# Mutational analysis of a minibinder against a HypC/HybG/HupF family chaperone

Target, a HypC/HybG/HupF family hydrogenase formation chaperone from Pseudomonadota: MCVATPVQVVESQEVMSLCRGRNGDESVNMLLIGQQPVGTWVLSFLGWAREVIDEQRAKEIDLALDGLQQIMDGADAIDVAYHFPGLGQTAVEVGP

Starting minibinder, 81 residues: GFFSFPLSAKSRDGLIAFIEKSQELLLHGKVADDPEKRKRLRRVGRKIIEVIEAAIANPEADDEFRKEVIEALKVIKAVNQ

The predicted pose of the binder on its target:
């Protein structure tokens, strides 16, 4: 309900664009960020597009939400390094 | 010298979304009128807490981001009691 989620514009309009995301299709108000072309990823919160994001950021948010869904579906553990790339791993220093 | 293999800072947005959605789900489950659903969601909440703690265990994580996550964990733990 109150979580910004990635959605992709599939029918672009000046005010209410049709967008597609993990929860299906939704009509998203574009007035805060302006109309975006078909294929653009945006963060949708409470029916409003809040920010244009690139596809990589959309994927990373969806990976985290996939992990949560697995927990909700009864998984005893999830692969933290997979679902949160770069947060659950120790960096390896390799100097010049 | 050594080069660091950088961890992606982009996963911070993912962890934020994970935390926010977890809070929403646990709050909605807490008010459910079904005792078995509440029990299941407490078990889910404990697993959520473990995942968040593992996600910020890396000592190279931004101290300010880690502090914000720790504060959010307090809220999740309170909701999940």

The site follows a target helix from charged Arg57 and Glu60 to nonpolar Leu68, Ile71 and Met72. It also includes the target's N terminus and a loop bearing Phe84 and Leu87. The binder approaches with helices 1 and 2 and an adjoining loop.

All structures and binding effects described here are computed, not measured. Each mutant is compared with the parent sequence, meaning the best design at that point.

## 1. Ala55Val

On first assessment, Ala55Val is predicted to help binding. In helix 2, valine keeps alanine's contact with target Phe84 and also reaches Leu87, plausibly filling nonpolar space. Binder Asn58 gains a hydrogen bond to the target Leu87 backbone, and binder Leu41 meets target Met72. The mutation is carried forward.

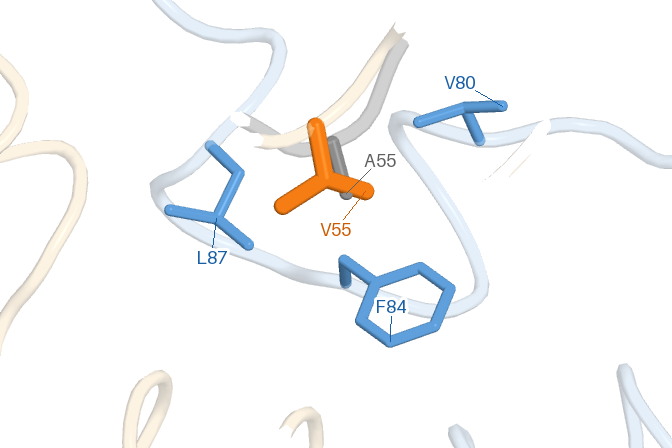
Ala55Val near target Val80, Phe84 and Leu87, with the old side chain gray, the new one orange and target residues blue. These views use one predicted model apiece and draw its polar contacts as dashes; a bond that most other predictions lack is treated as absent in the text.

## 2. Phe18Met/Glu24Pro

Consider Phe18Met/Glu24Pro: it greatly weakens predicted binding. In helix 1, Met18 keeps target Leu68 and Phe84 but loses Ala64 and Ile71, while Pro24 gives up target Cys2. Either the missing aromatic ring or proline's disruption of the helix could be responsible.

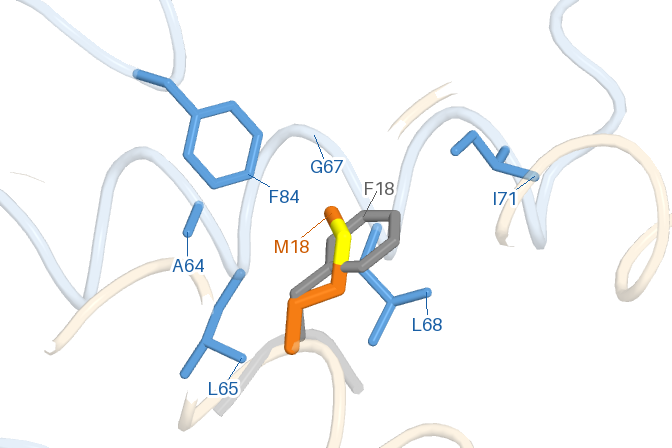
Phe18Met among target Ala64, Leu68, Ile71 and Phe84.

## 3. Ala17Val

With Ala17Val, the binder is expected to bind about as tightly. This helix 1 residue now touches target Ile61 as well as Leu65, but the extra contact brings no evident benefit, and alanine stays.

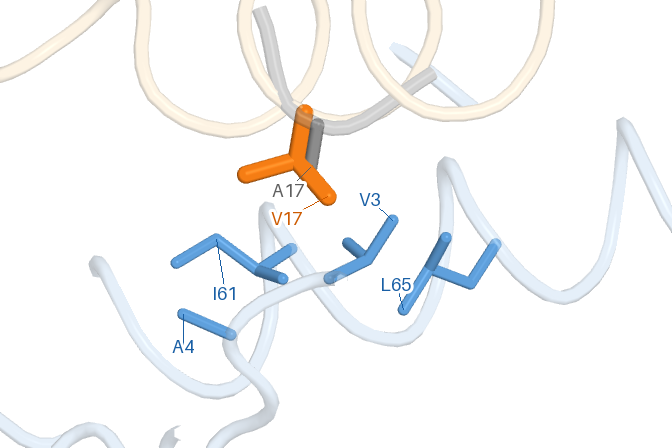
Ala17Val beside target Val3, Ile61 and Leu65.

## 4. Lys10Arg/Glu24Thr

Predicted binding, given Lys10Arg/Glu24Thr, stays roughly level. Binder loop residue 10 leaves target Arg57 and only grazes Pro85 and Gly86, while binder residue 24 trades target Cys2 for Met1. Neither original side chain appears essential, and the parent sequence stands.

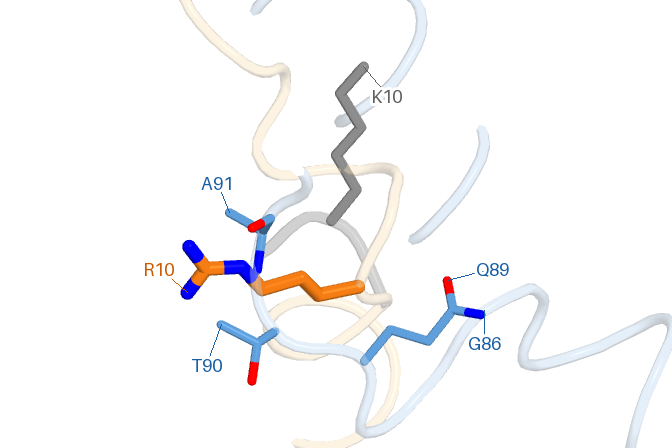
Lys10Arg near target Gly86 and Gln89, with the old binder superposed on the new pose.

## 5. Lys10Ser

The Lys10Ser mutant yields little change in predicted affinity. Serine rests against target Glu60, whereas lysine meets target Arg57, again suggesting a tolerant position. The mutation is not kept.

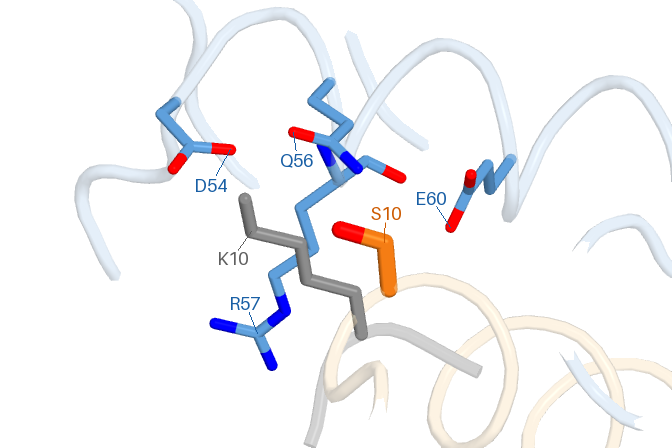
Lys10Ser beside target Gln56, Arg57 and Glu60.

## 6. Pro6Asn/Ser11Ile/Leu15Lys/Lys47Asn

If the binder takes on Pro6Asn/Ser11Ile/Leu15Lys/Lys47Asn, its engagement is predicted to be severely impaired, and it cannot be placed reliably. In the parent sequence, Ser11 hydrogen-bonds to target Glu60 and Pro85, Leu15 lies against target Phe84, and Lys47 meets target Asp76. A charge facing that aromatic ring is a plausible cost, although no mutation is isolated.

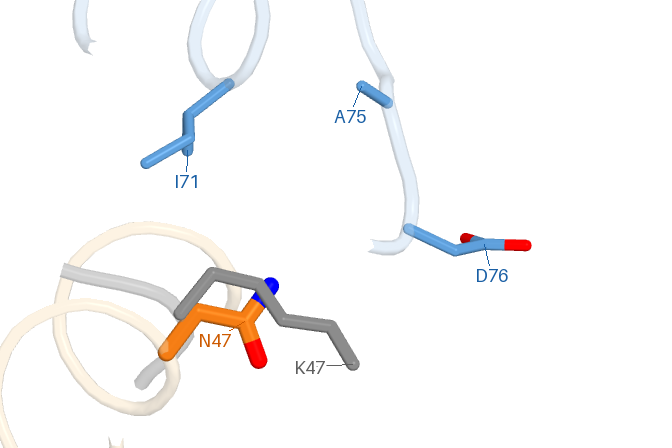
Lys47Asn superposed on the parent pose, near target Ile71, Ala75 and Asp76.

## 7. Phe18Val/Lys21Asp

In brief, Phe18Val/Lys21Asp appears to harm modelled binding greatly, leaving no dependable arrangement. Binder Phe18 and Lys21 both lean on target Leu68 in the parent sequence. The shorter replacements probably cover this nonpolar surface poorly, and aspartate would bring a charge close to it.

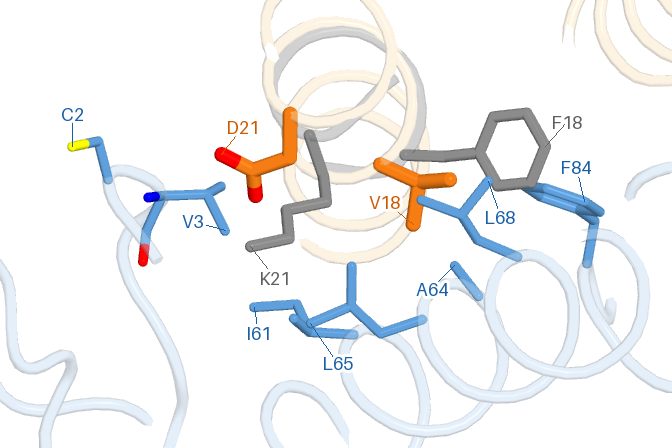
Phe18Val/Lys21Asp overlaid on the parent pose, with target Val3, Ala64, Leu68 and Phe84.

## 8. Asp13Ala/Ala61Met

Next is Asp13Ala/Ala61Met, which strengthens predicted binding. In helix 1, residue 13 loses its salt bridge to target Arg57 but still touches that residue and target Ile61. Binder loop residue 61, previously without a stable partner, now reaches target Leu87. The new nonpolar contact may outweigh the ion pair, or alanine may favor the helix. Both mutations are carried forward.

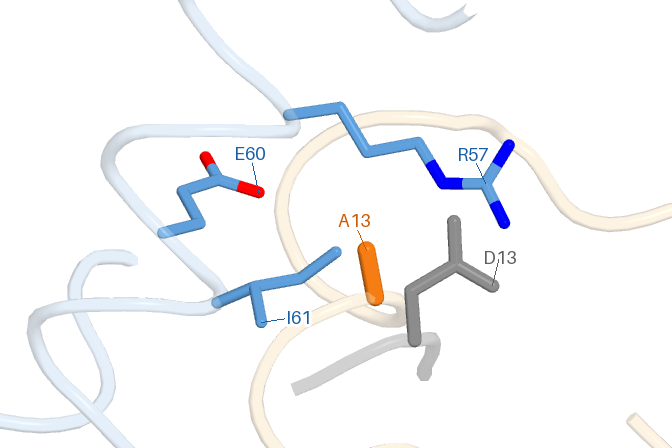
Asp13Ala beside target Arg57, Glu60 and Ile61.

## 9. Lys10His/Gly14Ile/Phe18Glu/Val44Met

With Lys10His/Gly14Ile/Phe18Glu/Val44Met, the binder is expected to bind far less tightly, and its placement is uncertain. Binder Gly14 ordinarily skims target Glu60, Ile61, Ala64 and Phe84, so isoleucine may not fit. Binder Glu18 would also put a carboxylate into a hydrophobic patch.

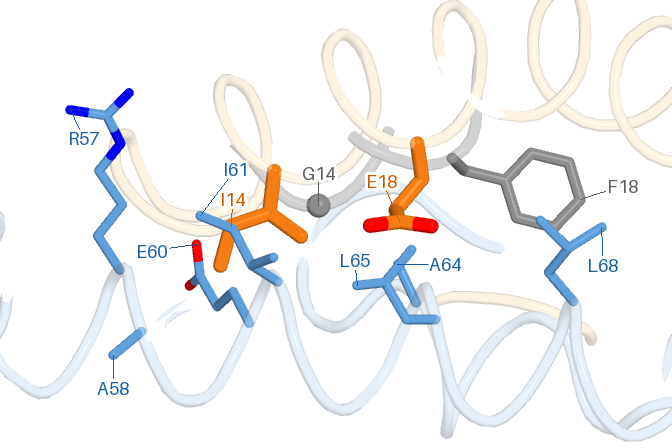
Gly14Ile/Phe18Glu superposed on the parent pose, near target Glu60, Ile61, Ala64 and Leu68.

## 10. Glu60Asn

Computed binding, given Glu60Asn in a binder loop, remains about level. Neither side chain engages the target steadily, and new contacts elsewhere, such as binder Lys47 with target Ile71, make no evident difference. The parent sequence is retained.

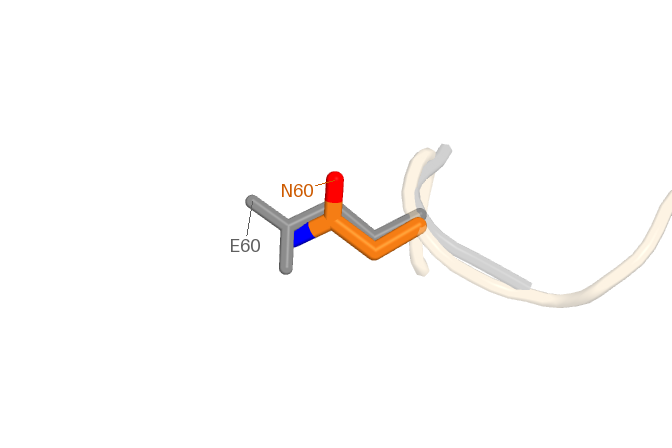
Binder Glu60Asn, with no target residue close enough to draw.

## 11. Ala57Ile

The Ala57Ile mutant gives near parity in predicted affinity. Alanine at this helix 2 position has no persistent partner, and isoleucine merely brushes target Val92, probably burying too little surface to matter. It is not adopted.

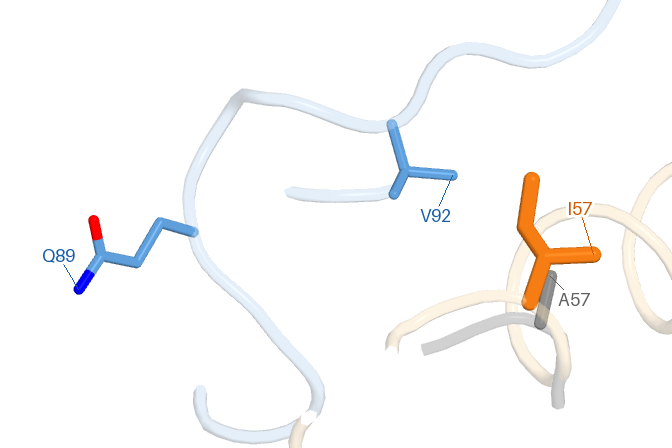
Ala57Ile near target Gln89 and Val92.

## 12. Ser11Gly/Leu15Ile/Leu25Ile/Val44Ile

If the binder acquires Ser11Gly/Leu15Ile/Leu25Ile/Val44Ile, its engagement is predicted to be enhanced. Binder residue 11 exchanges contact with target Leu87 for a backbone hydrogen bond to target Glu60. Binder Ile15 keeps target Phe84 but loses Leu87, binder Ile25 adds target Leu68 to Met72, and binder Ile44 stays on Met72.

The pose shifts, and binder Arg40 gains a hydrogen bond to the target Met72 backbone while binder Asn58 loses its bond to target Leu87. These modest changes may let the helices seat better, although none can be credited alone. All are carried forward.

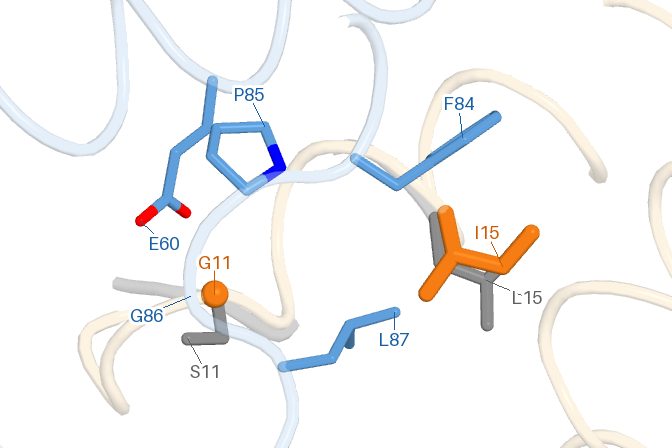
Ser11Gly/Leu15Ile beside target Glu60, Phe84, Pro85 and Leu87.

## 13. Leu7His/Lys10Pro/Lys21Arg/Glu60Asn

On assessment, Leu7His/Lys10Pro/Lys21Arg/Glu60Asn seems neutral for predicted binding. Binder His7 forms a backbone hydrogen bond to target Arg57, and binder Arg21 keeps lysine's partners while adding target Met1. Binder Pro10 loses target Gln56 and Gln89, and binder Asn60 remains peripheral. Gains and losses may cancel, and the parent sequence stands.

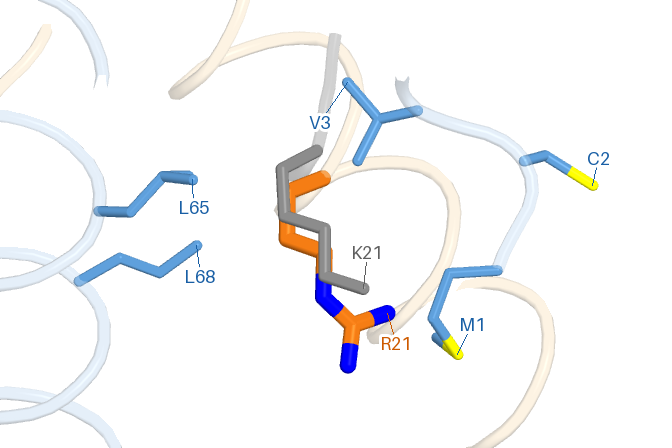
Lys21Arg among target Met1, Val3, Leu65 and Leu68.

## 14. Arg12Gln/Gly14Leu/Lys47Tyr/Val55Ile

Consider Arg12Gln/Gly14Leu/Lys47Tyr/Val55Ile: it sharply reduces predicted binding, and no trustworthy complex emerges. Binder Leu14 may crowd the target helix, and tyrosine cannot reproduce the salt bridge from binder Lys47 to target Asp76. The individual contributions are unresolved.

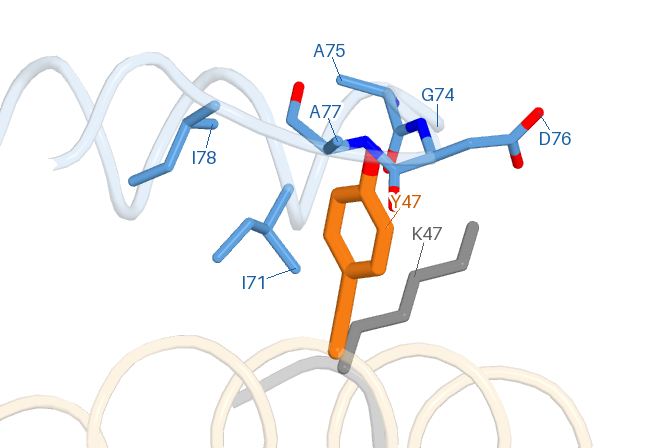
Lys47Tyr overlaid on the parent pose, near target Ile71, Ala75 and Asp76.

## 15. Lys10Thr/Ala13Asn/Gly14Tyr/Arg40Met

With Lys10Thr/Ala13Asn/Gly14Tyr/Arg40Met, the binder is expected to bind much less tightly. Binder Tyr14 and Asn13 hydrogen-bond to target Gln56 and Glu60, respectively. However, the pose moves, and binder Gly11, Glu24 and residue 40 lose their hydrogen bonds to the target. The bulky tyrosine may gain its contacts by displacing the binder.

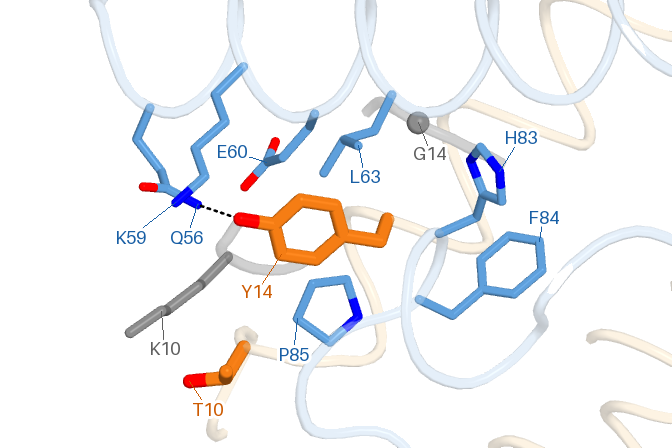
Lys10Thr/Gly14Tyr near target Gln56, Glu60, Leu63, Phe84 and Pro85.

## 16. Phe18Glu/Ser22Met/Ile25Phe/Ile48Val

Predicted binding, given Phe18Glu/Ser22Met/Ile25Phe/Ile48Val, drops steeply, and the binder's position is poorly defined. Every mutated residue borders target Leu68 in the parent sequence. Replacing an aromatic ring with a charge while resizing its neighbors probably disrupts this hydrophobic cluster.

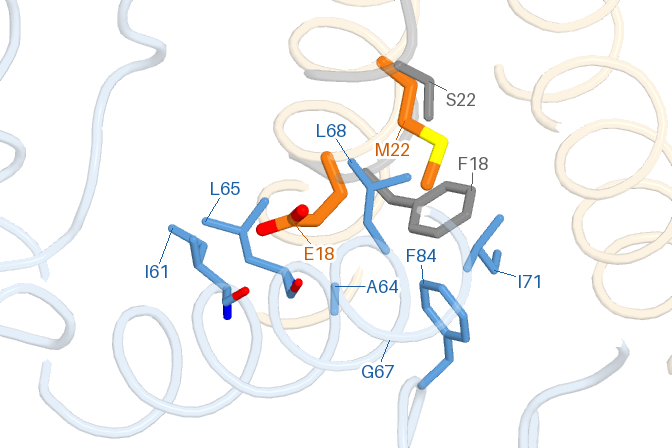
Phe18Glu/Ser22Met superposed on the parent pose, with target Ala64, Leu68, Ile71 and Phe84.

## 17. Ala54Glu

The Ala54Glu mutant has essentially unchanged predicted affinity. This helix 2 residue still touches target Val80, perhaps with its carboxylate toward solvent, while binder Lys10 loses target Gln89. The mutation is not kept.

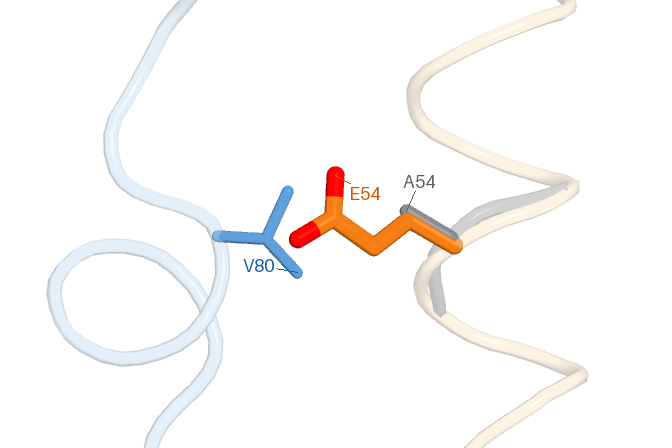
Ala54Glu beside target Val80.

## Final design and interface preferences

The best design is mutant 12, which carries Ser11Gly/Asp13Ala/Leu15Ile/Leu25Ile/Val44Ile/Ala55Val/Ala61Met. It is predicted to bind far better than the starting design, with a confidently modelled interface.

Final sequence: GFFSFPLSAKGRAGIIAFIEKSQEILLHGKVADDPEKRKRLRRIGRKIIEVIEAVIANPEMDDEFRKEVIEALKVIKAVNQ

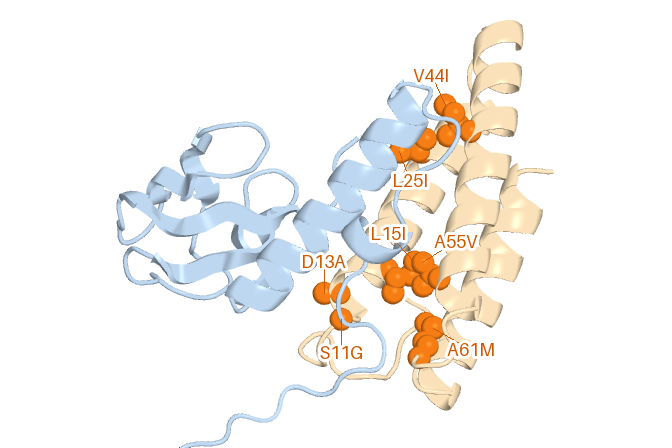
The final complex, with the target pale blue, the binder pale orange and side chains that differ from the start as orange spheres.

The predictions favor a hydrophobic face centered on binder Phe18, which spans target Ala64, Leu68, Ile71 and Phe84. Branched aliphatic side chains surround it: binder Ile15, Val51 and Val55 against target Phe84, and binder Ile25, Ile44 and Ile48 over the target's Leu68/Met72 patch. Of the retained mutations, only Ala55Val shows a benefit in isolation.

At the rim, the favored design pairs binder Lys47 with target Asp76 and makes hydrogen bonds through binder Gly11, Glu24 and Arg40. Binder position 21 accommodates a long lysine or arginine, while positions 10, 17, 54, 57 and 60 accept some substitutions without gain.

The predictions argue against bulk at binder Gly14, replacement of Phe18, charge on the hydrophobic face and proline within helix 1. Each of these cautions is inferred from mutants carrying several changes.